# Mutations in a nanobody designed against a Pseudomonadota transcriptional regulator

The target was a transcriptional regulator from Pseudomonadota, possibly a single domain of it.

Target sequence: MQIKPIRTVADNEAALKRIEQLFDAEPNTLEGDELEVLLTLVSAFEDAHFPIEAPDPIAAIQFRMEQ

Starting nanobody, numbered sequentially along the chain: QVQLVESGGGLVQAGGSLRLSCAASGRSLSDAVVGWFRQAPGKEREFVAVVDSSTDRTDYAHSVKGRFTISRDNAKNTVYLQMNSLKPEDTAVYYCAVFYRISRYSFKEYWGQGTQVTVSS

Predicted starting complex, target first:
Amino acid sequence: MQIKPIRTVADNEAALKRIEQLFDAEPNTLEGDELEVLLTLVSAFEDAHFPIEAPDPIAAIQFRMEQ
Amino acid sequence: QVQLVESGGGLVQAGGSLRLSCAASGRSLSDAVVGWFRQAPGKEREFVAVVDSSTDRTDYAHSVKGRFTISRDNAKNTVYLQMNSLKPEDTAVYYCAVFYRISRYSFKEYWGQGTQVTVSS
Repeated sequence: MQIKPIRTVADNEAALKRIEQLFDAEPNTLEGDELEVLLTLVSAFEDAHFPIEAPDPIAAIQFRMEQ
Repeated sequence: QVQLVESGGGLVQAGGSLRLSCAASGRSLSDAVVGWFRQAPGKEREFVAVVDSSTDRTDYAHSVKGRFTISRDNAKNTVYLQMNSLKPEDTAVYYCAVFYRISRYSFKEYWGQGTQVTVSS
């Protein structure tokens, strides 16, 4: 498993794409470990770069579906 | 691999009722947002109902409020849509979708294959 920091929005978007590919990975596998690391790194990046709390999930999904 | 299987669709006369089921496998629904969406021929897919499994908050499209009820059974990993007082305009393919939060603005989503509901006048 190669660990890379998330420094930019582009890094974060790439991490999110990789998370989507890995989302079905089983726990305690190489892929499952990578998923957990990426989720942690994305969470840290977003906490540092987005000053407001996460939006209500129902509202966020409804907004996304209307686009 | 998460999979969703809808069932319970069919033909019903106006004023009737149907109960749709969405059975999930591969991952628990207990921390997901689960919704029902529908698409009539020639129209865009539209929101029908949603429940946030972690808070039990629900929401409904205005056109179905008071007639449709979303509910869930965590032990069966299943979500239901009770549809009462059905109208011809409710005719559509109904899809179950589940959303798992990945990040502040991103969700991993899974969709069922759909179940046809036809309401005759």

All structures and binding outcomes described here were computed, and none was measured.

Trial 1. Binding-wise, the Tyr105Leu variant was predicted to be about level with the starting design, which remained the template (the best design so far). In the binder's CDR3, Tyr105 lay against target Phe50 and Pro55. The smaller leucine kept only Pro55, while binder Arg104 gained a hydrogen bond to the backbone of target Glu53. The aromatic contact with Phe50 appeared dispensable, or else the new bond made up for it.

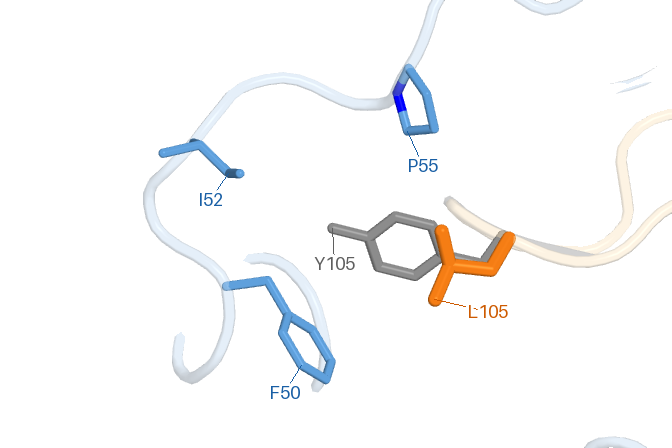
Close-up of Tyr105Leu, with the old side chain in gray, the new one in orange, and target Phe50, Ile52 and Pro55 in blue. In every panel, a dashed line is a polar contact in that particular model; the discussion ignores those that don't recur across predictions.

Trial 2. Ile102Leu gave a binder expected to bind about as strongly as the template, and was not kept. Ile102, in CDR3, rested on Ile19 and Phe23 of a target helix. Leucine held both contacts and also reached target Glu20. This hydrophobic patch seemed to accept either branching pattern in a side chain of the same size.

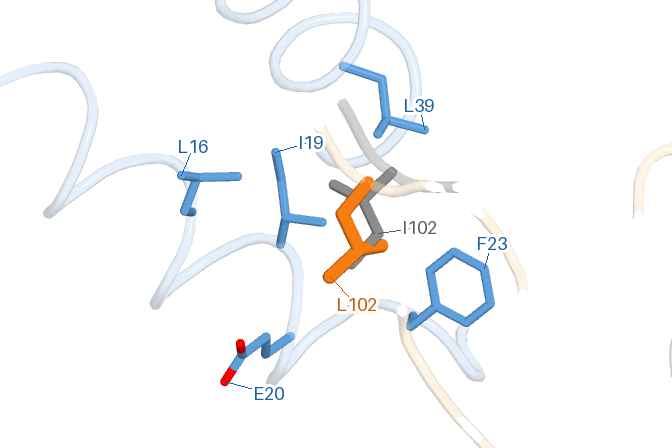
Close-up of Ile102Leu with target Leu16, Ile19, Glu20, Phe23 and Leu39.

Trial 3. Against the template, Tyr105Arg likely tied on predicted binding, so tyrosine stayed. Where the ring had covered target Phe50 and Pro55, the flexible, charged arginine only grazed Phe50. Together with the leucine result, this suggested that packing at position 105 contributed little.

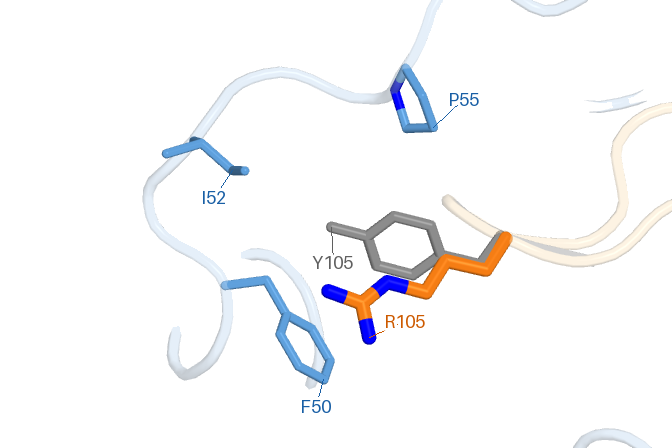
Close-up of Tyr105Arg with target Phe50, Ile52 and Pro55.

Trial 4. The Arg101Gln variant was essentially unchanged in modelled binding and was set aside. Arg101 in CDR3 had donated a hydrogen bond to the backbone of target Pro55. The shorter, neutral glutamine lost that bond and made only marginal contact with target Pro57, which also lost its contact with binder Val33. Neither lost interaction appeared essential.

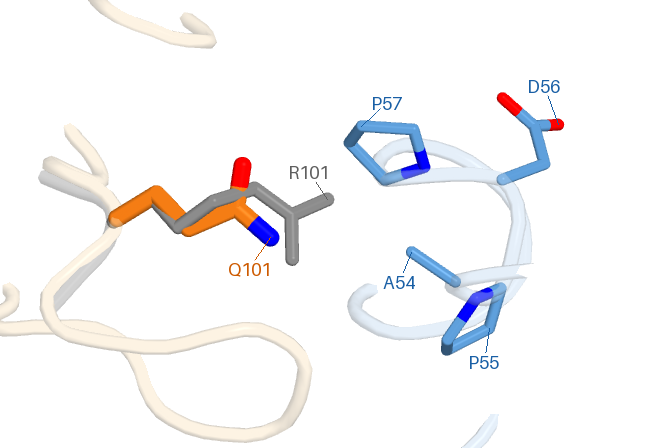
Close-up of Arg101Gln with target Ala54, Pro55, Asp56 and Pro57.

Trial 5. With Tyr110Ser, the binder was predicted to bind about as well as the template, which was retained. Tyr110 in CDR3 had leaned on target Phe23 and Asp24 and hydrogen-bonded to the latter, whereas serine made no lasting contact. Target Asp24 instead gained a backbone hydrogen bond from binder Gln1 and a salt bridge with binder Arg27, and binder Ser106 met target Leu16. These contacts may have offset the loss of the ring.

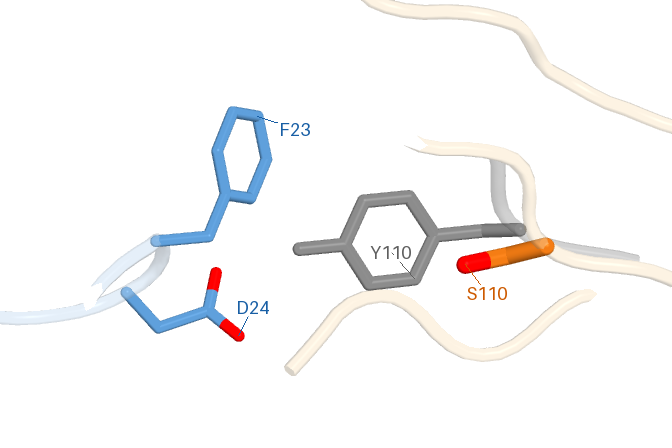
Close-up of Tyr110Ser with target Phe23 and Asp24.

Trial 6. Against the template, Arg104Lys likely won on predicted binding, and it became the new template. Arg104 in CDR3 had formed a salt bridge with target Asp47, packed against Glu46, Phe50 and Ala54, and hydrogen-bonded to the Ile52 backbone and, through its own backbone, to Glu46. Lysine preserved this network except at target Phe50, where packing gave way to a hydrogen bond with the backbone. Its compact ammonium group may have fitted the carbonyls of this loop better than the broad guanidinium, while still pairing with the acid.

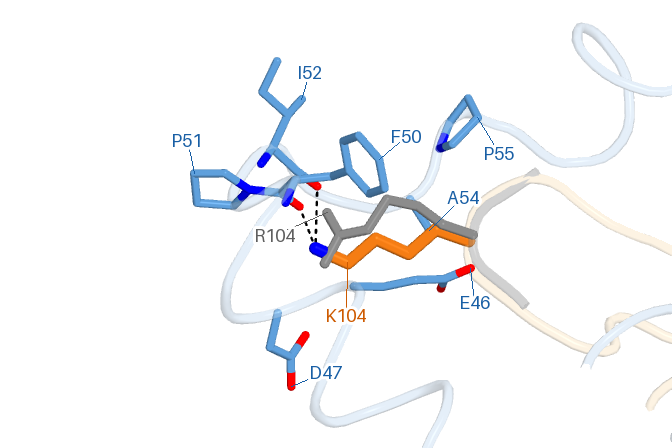
Close-up of Arg104Lys with target residues including Glu46, Asp47, Phe50, Ile52 and Ala54.

Trial 7. Binding-wise, the Lys108Ile variant was computed to be about the same as the template and was not carried forward. Lys108 in CDR3 had touched target Phe23 and hydrogen-bonded to the Glu20 backbone. Isoleucine exchanged that bond for packing across target Ile19, Glu20 and Phe23. Binder Ile102 also reached target Leu16, but binder Phe99 lost target Met65. The gains and losses plausibly cancelled.

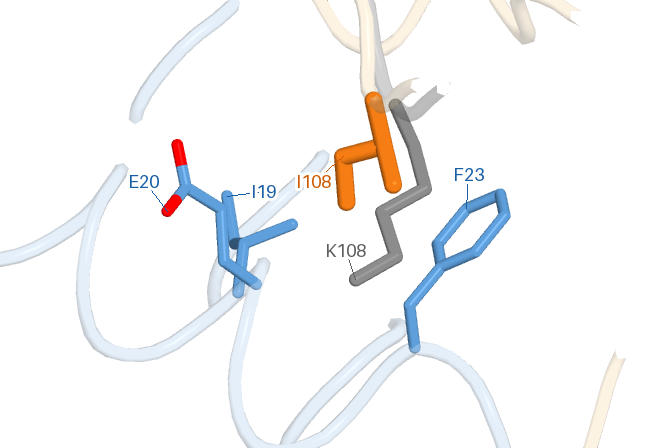
Close-up of Lys108Ile with target Ile19, Glu20 and Phe23.

Trial 8. Phe107Trp produced a binder predicted to bind more strongly than the template, and it was carried forward alongside Lys104. Both rings at this CDR3 position sat on Pro57, Ala60 and Ile61 of a target helix. Target Pro57 traded its contact with binder Val33 for one with binder Asp52, and binder Arg57 came off target Ile58. The ring's unchanged partners did not explain the gain, although the larger indole may have covered this nonpolar surface more fully.

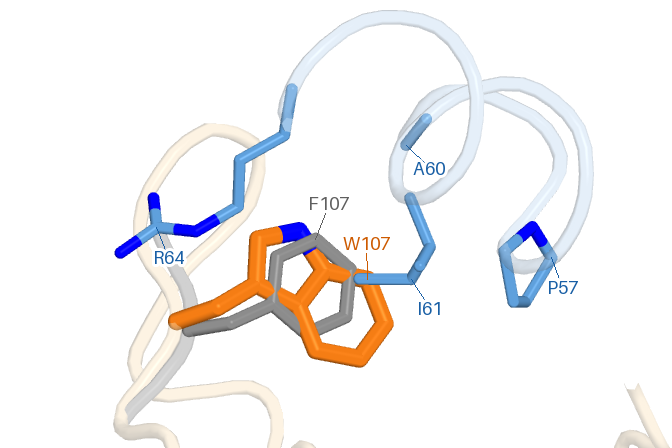
Close-up of Phe107Trp with target Pro57, Ala60, Ile61 and Arg64.

Trial 9. Compared with the template, Ser103Asn likely lost on modelled binding and was dropped. Ser103 in CDR3 had hydrogen-bonded to target Glu46. Asparagine kept that bond and added packing against target Leu16 and Glu46. Binder Arg57 regained target Ile58, but binder Ile102 lost target Ile19. Despite its extra contacts, the larger side chain may have crowded the site and displaced its neighbor.

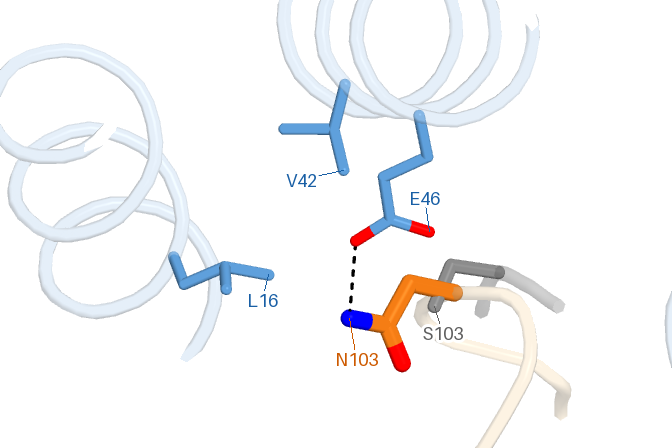
Close-up of Ser103Asn with target Leu16, Val42 and Glu46.

Trial 10. In predicted binding, the Ser103His variant was severely impaired, and the template stood. Serine had bonded to target Glu46, but the histidine variant could not be placed reliably on the target, so its contacts were unknown. Given the asparagine result, a reasonable inference was that there was too little room for an imidazole ring.

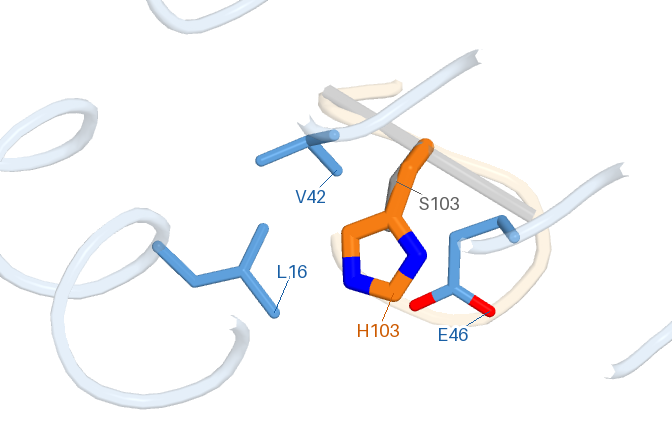
Close-up of Ser103His with target Leu16, Val42 and Glu46.

Trial 11. The Ser53Leu/Ser103Gly binder was expected to bind more strongly than the template and replaced it. Binder position 53, in CDR2, had no persistent target contact as either serine or leucine. Gly103 gave up the hydrogen bond to target Glu46 and only brushed Leu16, Val42 and Glu46. Meanwhile, binder Ile102 gained target Leu16, and binder Val2 made a backbone hydrogen bond to target Asp24. Removing the side chain may have let CDR3 settle against the target, consistent with the results for larger residues at 103. Neither mutation was tried alone, however, so neither could be given the credit.

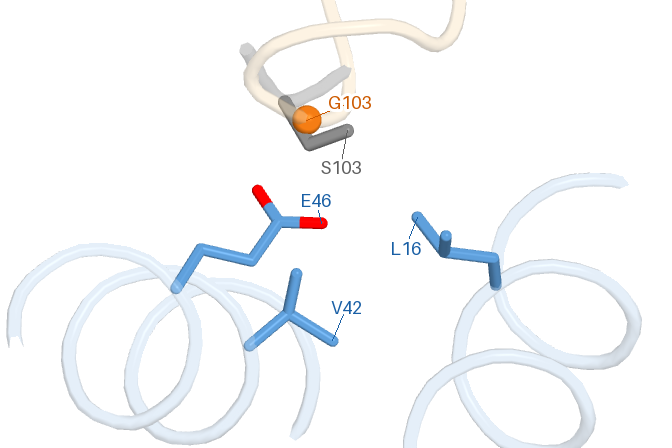
Close-up of Ser103Gly with target Leu16, Val42 and Glu46.

Trial 12. Against the template, Ser106Ala likely tied on computed binding and was not adopted. Serine and alanine both touched target Leu16 from this CDR3 position. The hydroxyl therefore seemed unimportant, with either small side chain serving equally well.

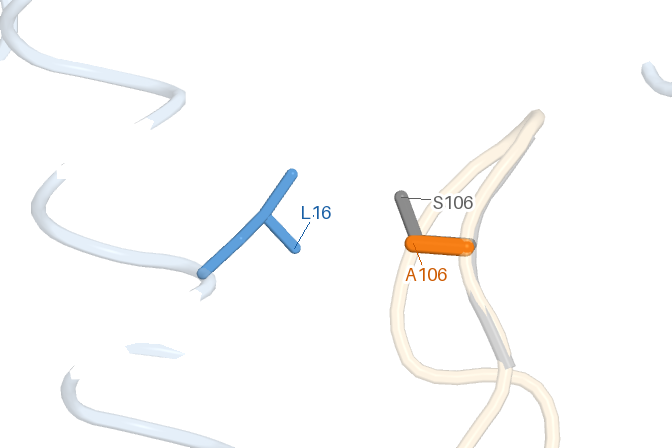
Close-up of Ser106Ala with target Leu16.

Trial 13. Binding-wise, the Glu109Lys variant was predicted to be impaired, so glutamate stayed. Glu109 in CDR3 had formed a salt bridge with target Arg64, whereas lysine found no stable partner. Binder Asp52 lost target Pro57 and binder Trp107 lost target Ala60, although binder Phe47 gained target Gln62. The loss probably came from replacing an attractive charge pair with two positive charges, which may also have loosened nearby packing.

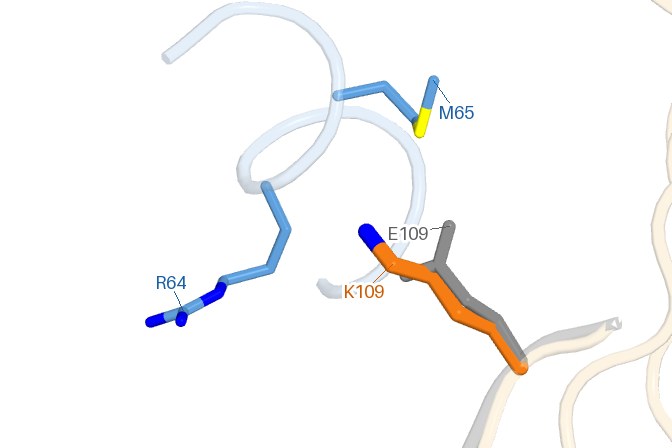
Close-up of Glu109Lys with target Arg64 and Met65.

Trial 14. With Arg57Gly/Asp59Pro, the binder was modelled as binding far more weakly than the template, and the pair was discarded. In CDR2, Arg57 had made a salt bridge with target Asp56, and Asp59 a hydrogen bond to target Gln62. Both interactions disappeared, leaving proline against target Ile58 and glycine scarcely reaching it. Binder Phe99 also lost target Met65. The missing polar contacts could have been responsible, as could backbone changes from flexible glycine and rigid proline, and the two mutations' effects could not be separated.

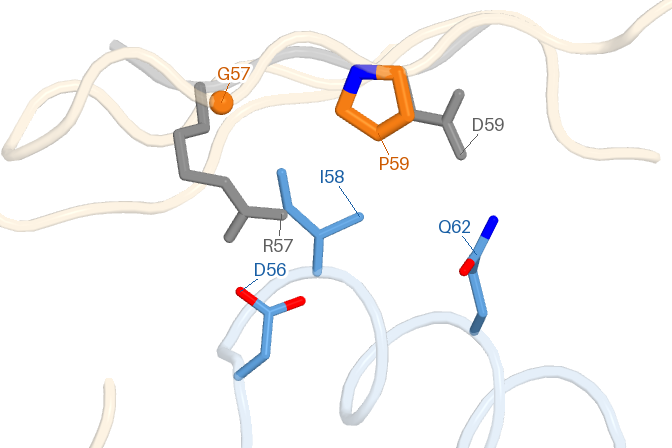
Close-up of Arg57Gly/Asp59Pro with target Asp56, Ile58 and Gln62.

Trial 15. Set against the template, Ser54Ala likely tied on predicted binding and was left out. Neither serine nor alanine at this CDR2 position made sustained contact with the target, so removing the hydroxyl presumably changed little at the interface.

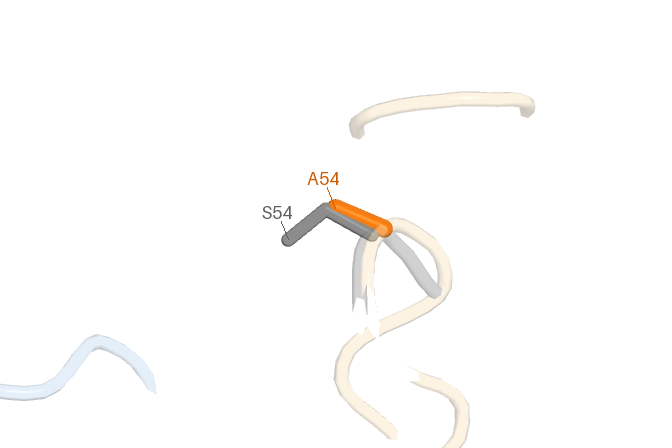
Close-up of Ser54Ala, with no target residue near enough to be shown.

Trial 16. The Ser106Met variant was impaired in computed binding, and the template was kept. Methionine retained serine's contact with target Leu16 and extended to Glu20. Elsewhere in CDR3, however, Ile102 lost target Leu16, Lys104 lost its salt bridge with target Asp47, and Tyr105 lost target Phe50. Since alanine had been tolerated, the longer side chain probably pushed the surrounding loop out of position.

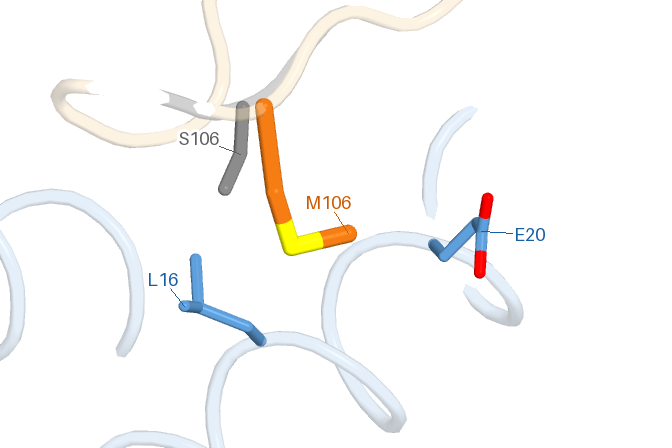
Close-up of Ser106Met with target Leu16 and Glu20.

The best design overall was the template from trial 11, carrying Ser53Leu/Ser103Gly/Arg104Lys/Phe107Trp. Its predicted binding was far better than that of the starting nanobody, and its interface was modelled with moderate confidence.

Final sequence: QVQLVESGGGLVQAGGSLRLSCAASGRSLSDAVVGWFRQAPGKEREFVAVVDLSTDRTDYAHSVKGRFTISRDNAKNTVYLQMNSLKPEDTAVYYCAVFYRIGKYSWKEYWGQGTQVTVSS

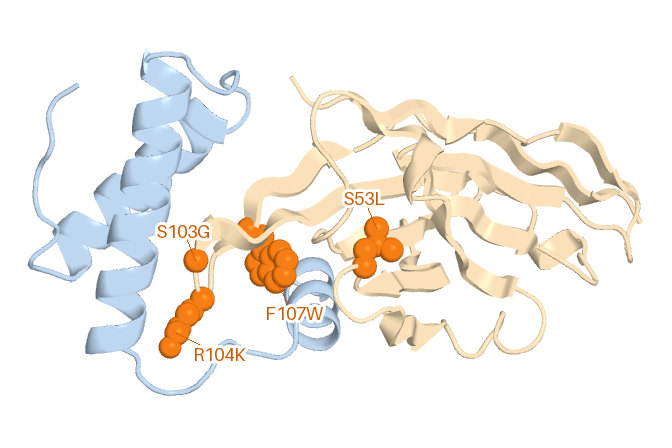
The whole final complex, with the target in pale blue, the binder in pale orange, and the side chains that differ from the start as orange spheres.

The predictions favored a binder that covered two hydrophobic areas of this target. Target Pro57, Ala60 and Ile61 took a large aromatic at binder position 107, with tryptophan preferred to phenylalanine, while the unmutated binder residues Phe37, Phe99 and Trp111 covered target Met65. Target Leu16, Ile19 and Phe23 took an aliphatic residue at binder position 102, with binder Arg27 and Tyr100 also resting on Phe23.

Around these areas, the predictions favored complementary polar groups: lysine at binder position 104 for target Asp47 and the adjoining loop backbone, glutamate at 109 for target Arg64, and binder Arg57 and Asp59, tested only together, for target Asp56 and Gln62. Small residues suited binder positions 103 (glycine, tested only with Leu53) and 106 (serine or alanine). Positions 54, 101, 105, 108 and 110 tolerated the mutations tried without gaining from them. The changes to avoid, by these predictions, were added bulk at 103 or 106, a positive charge at 109, and glycine at 57 combined with proline at 59.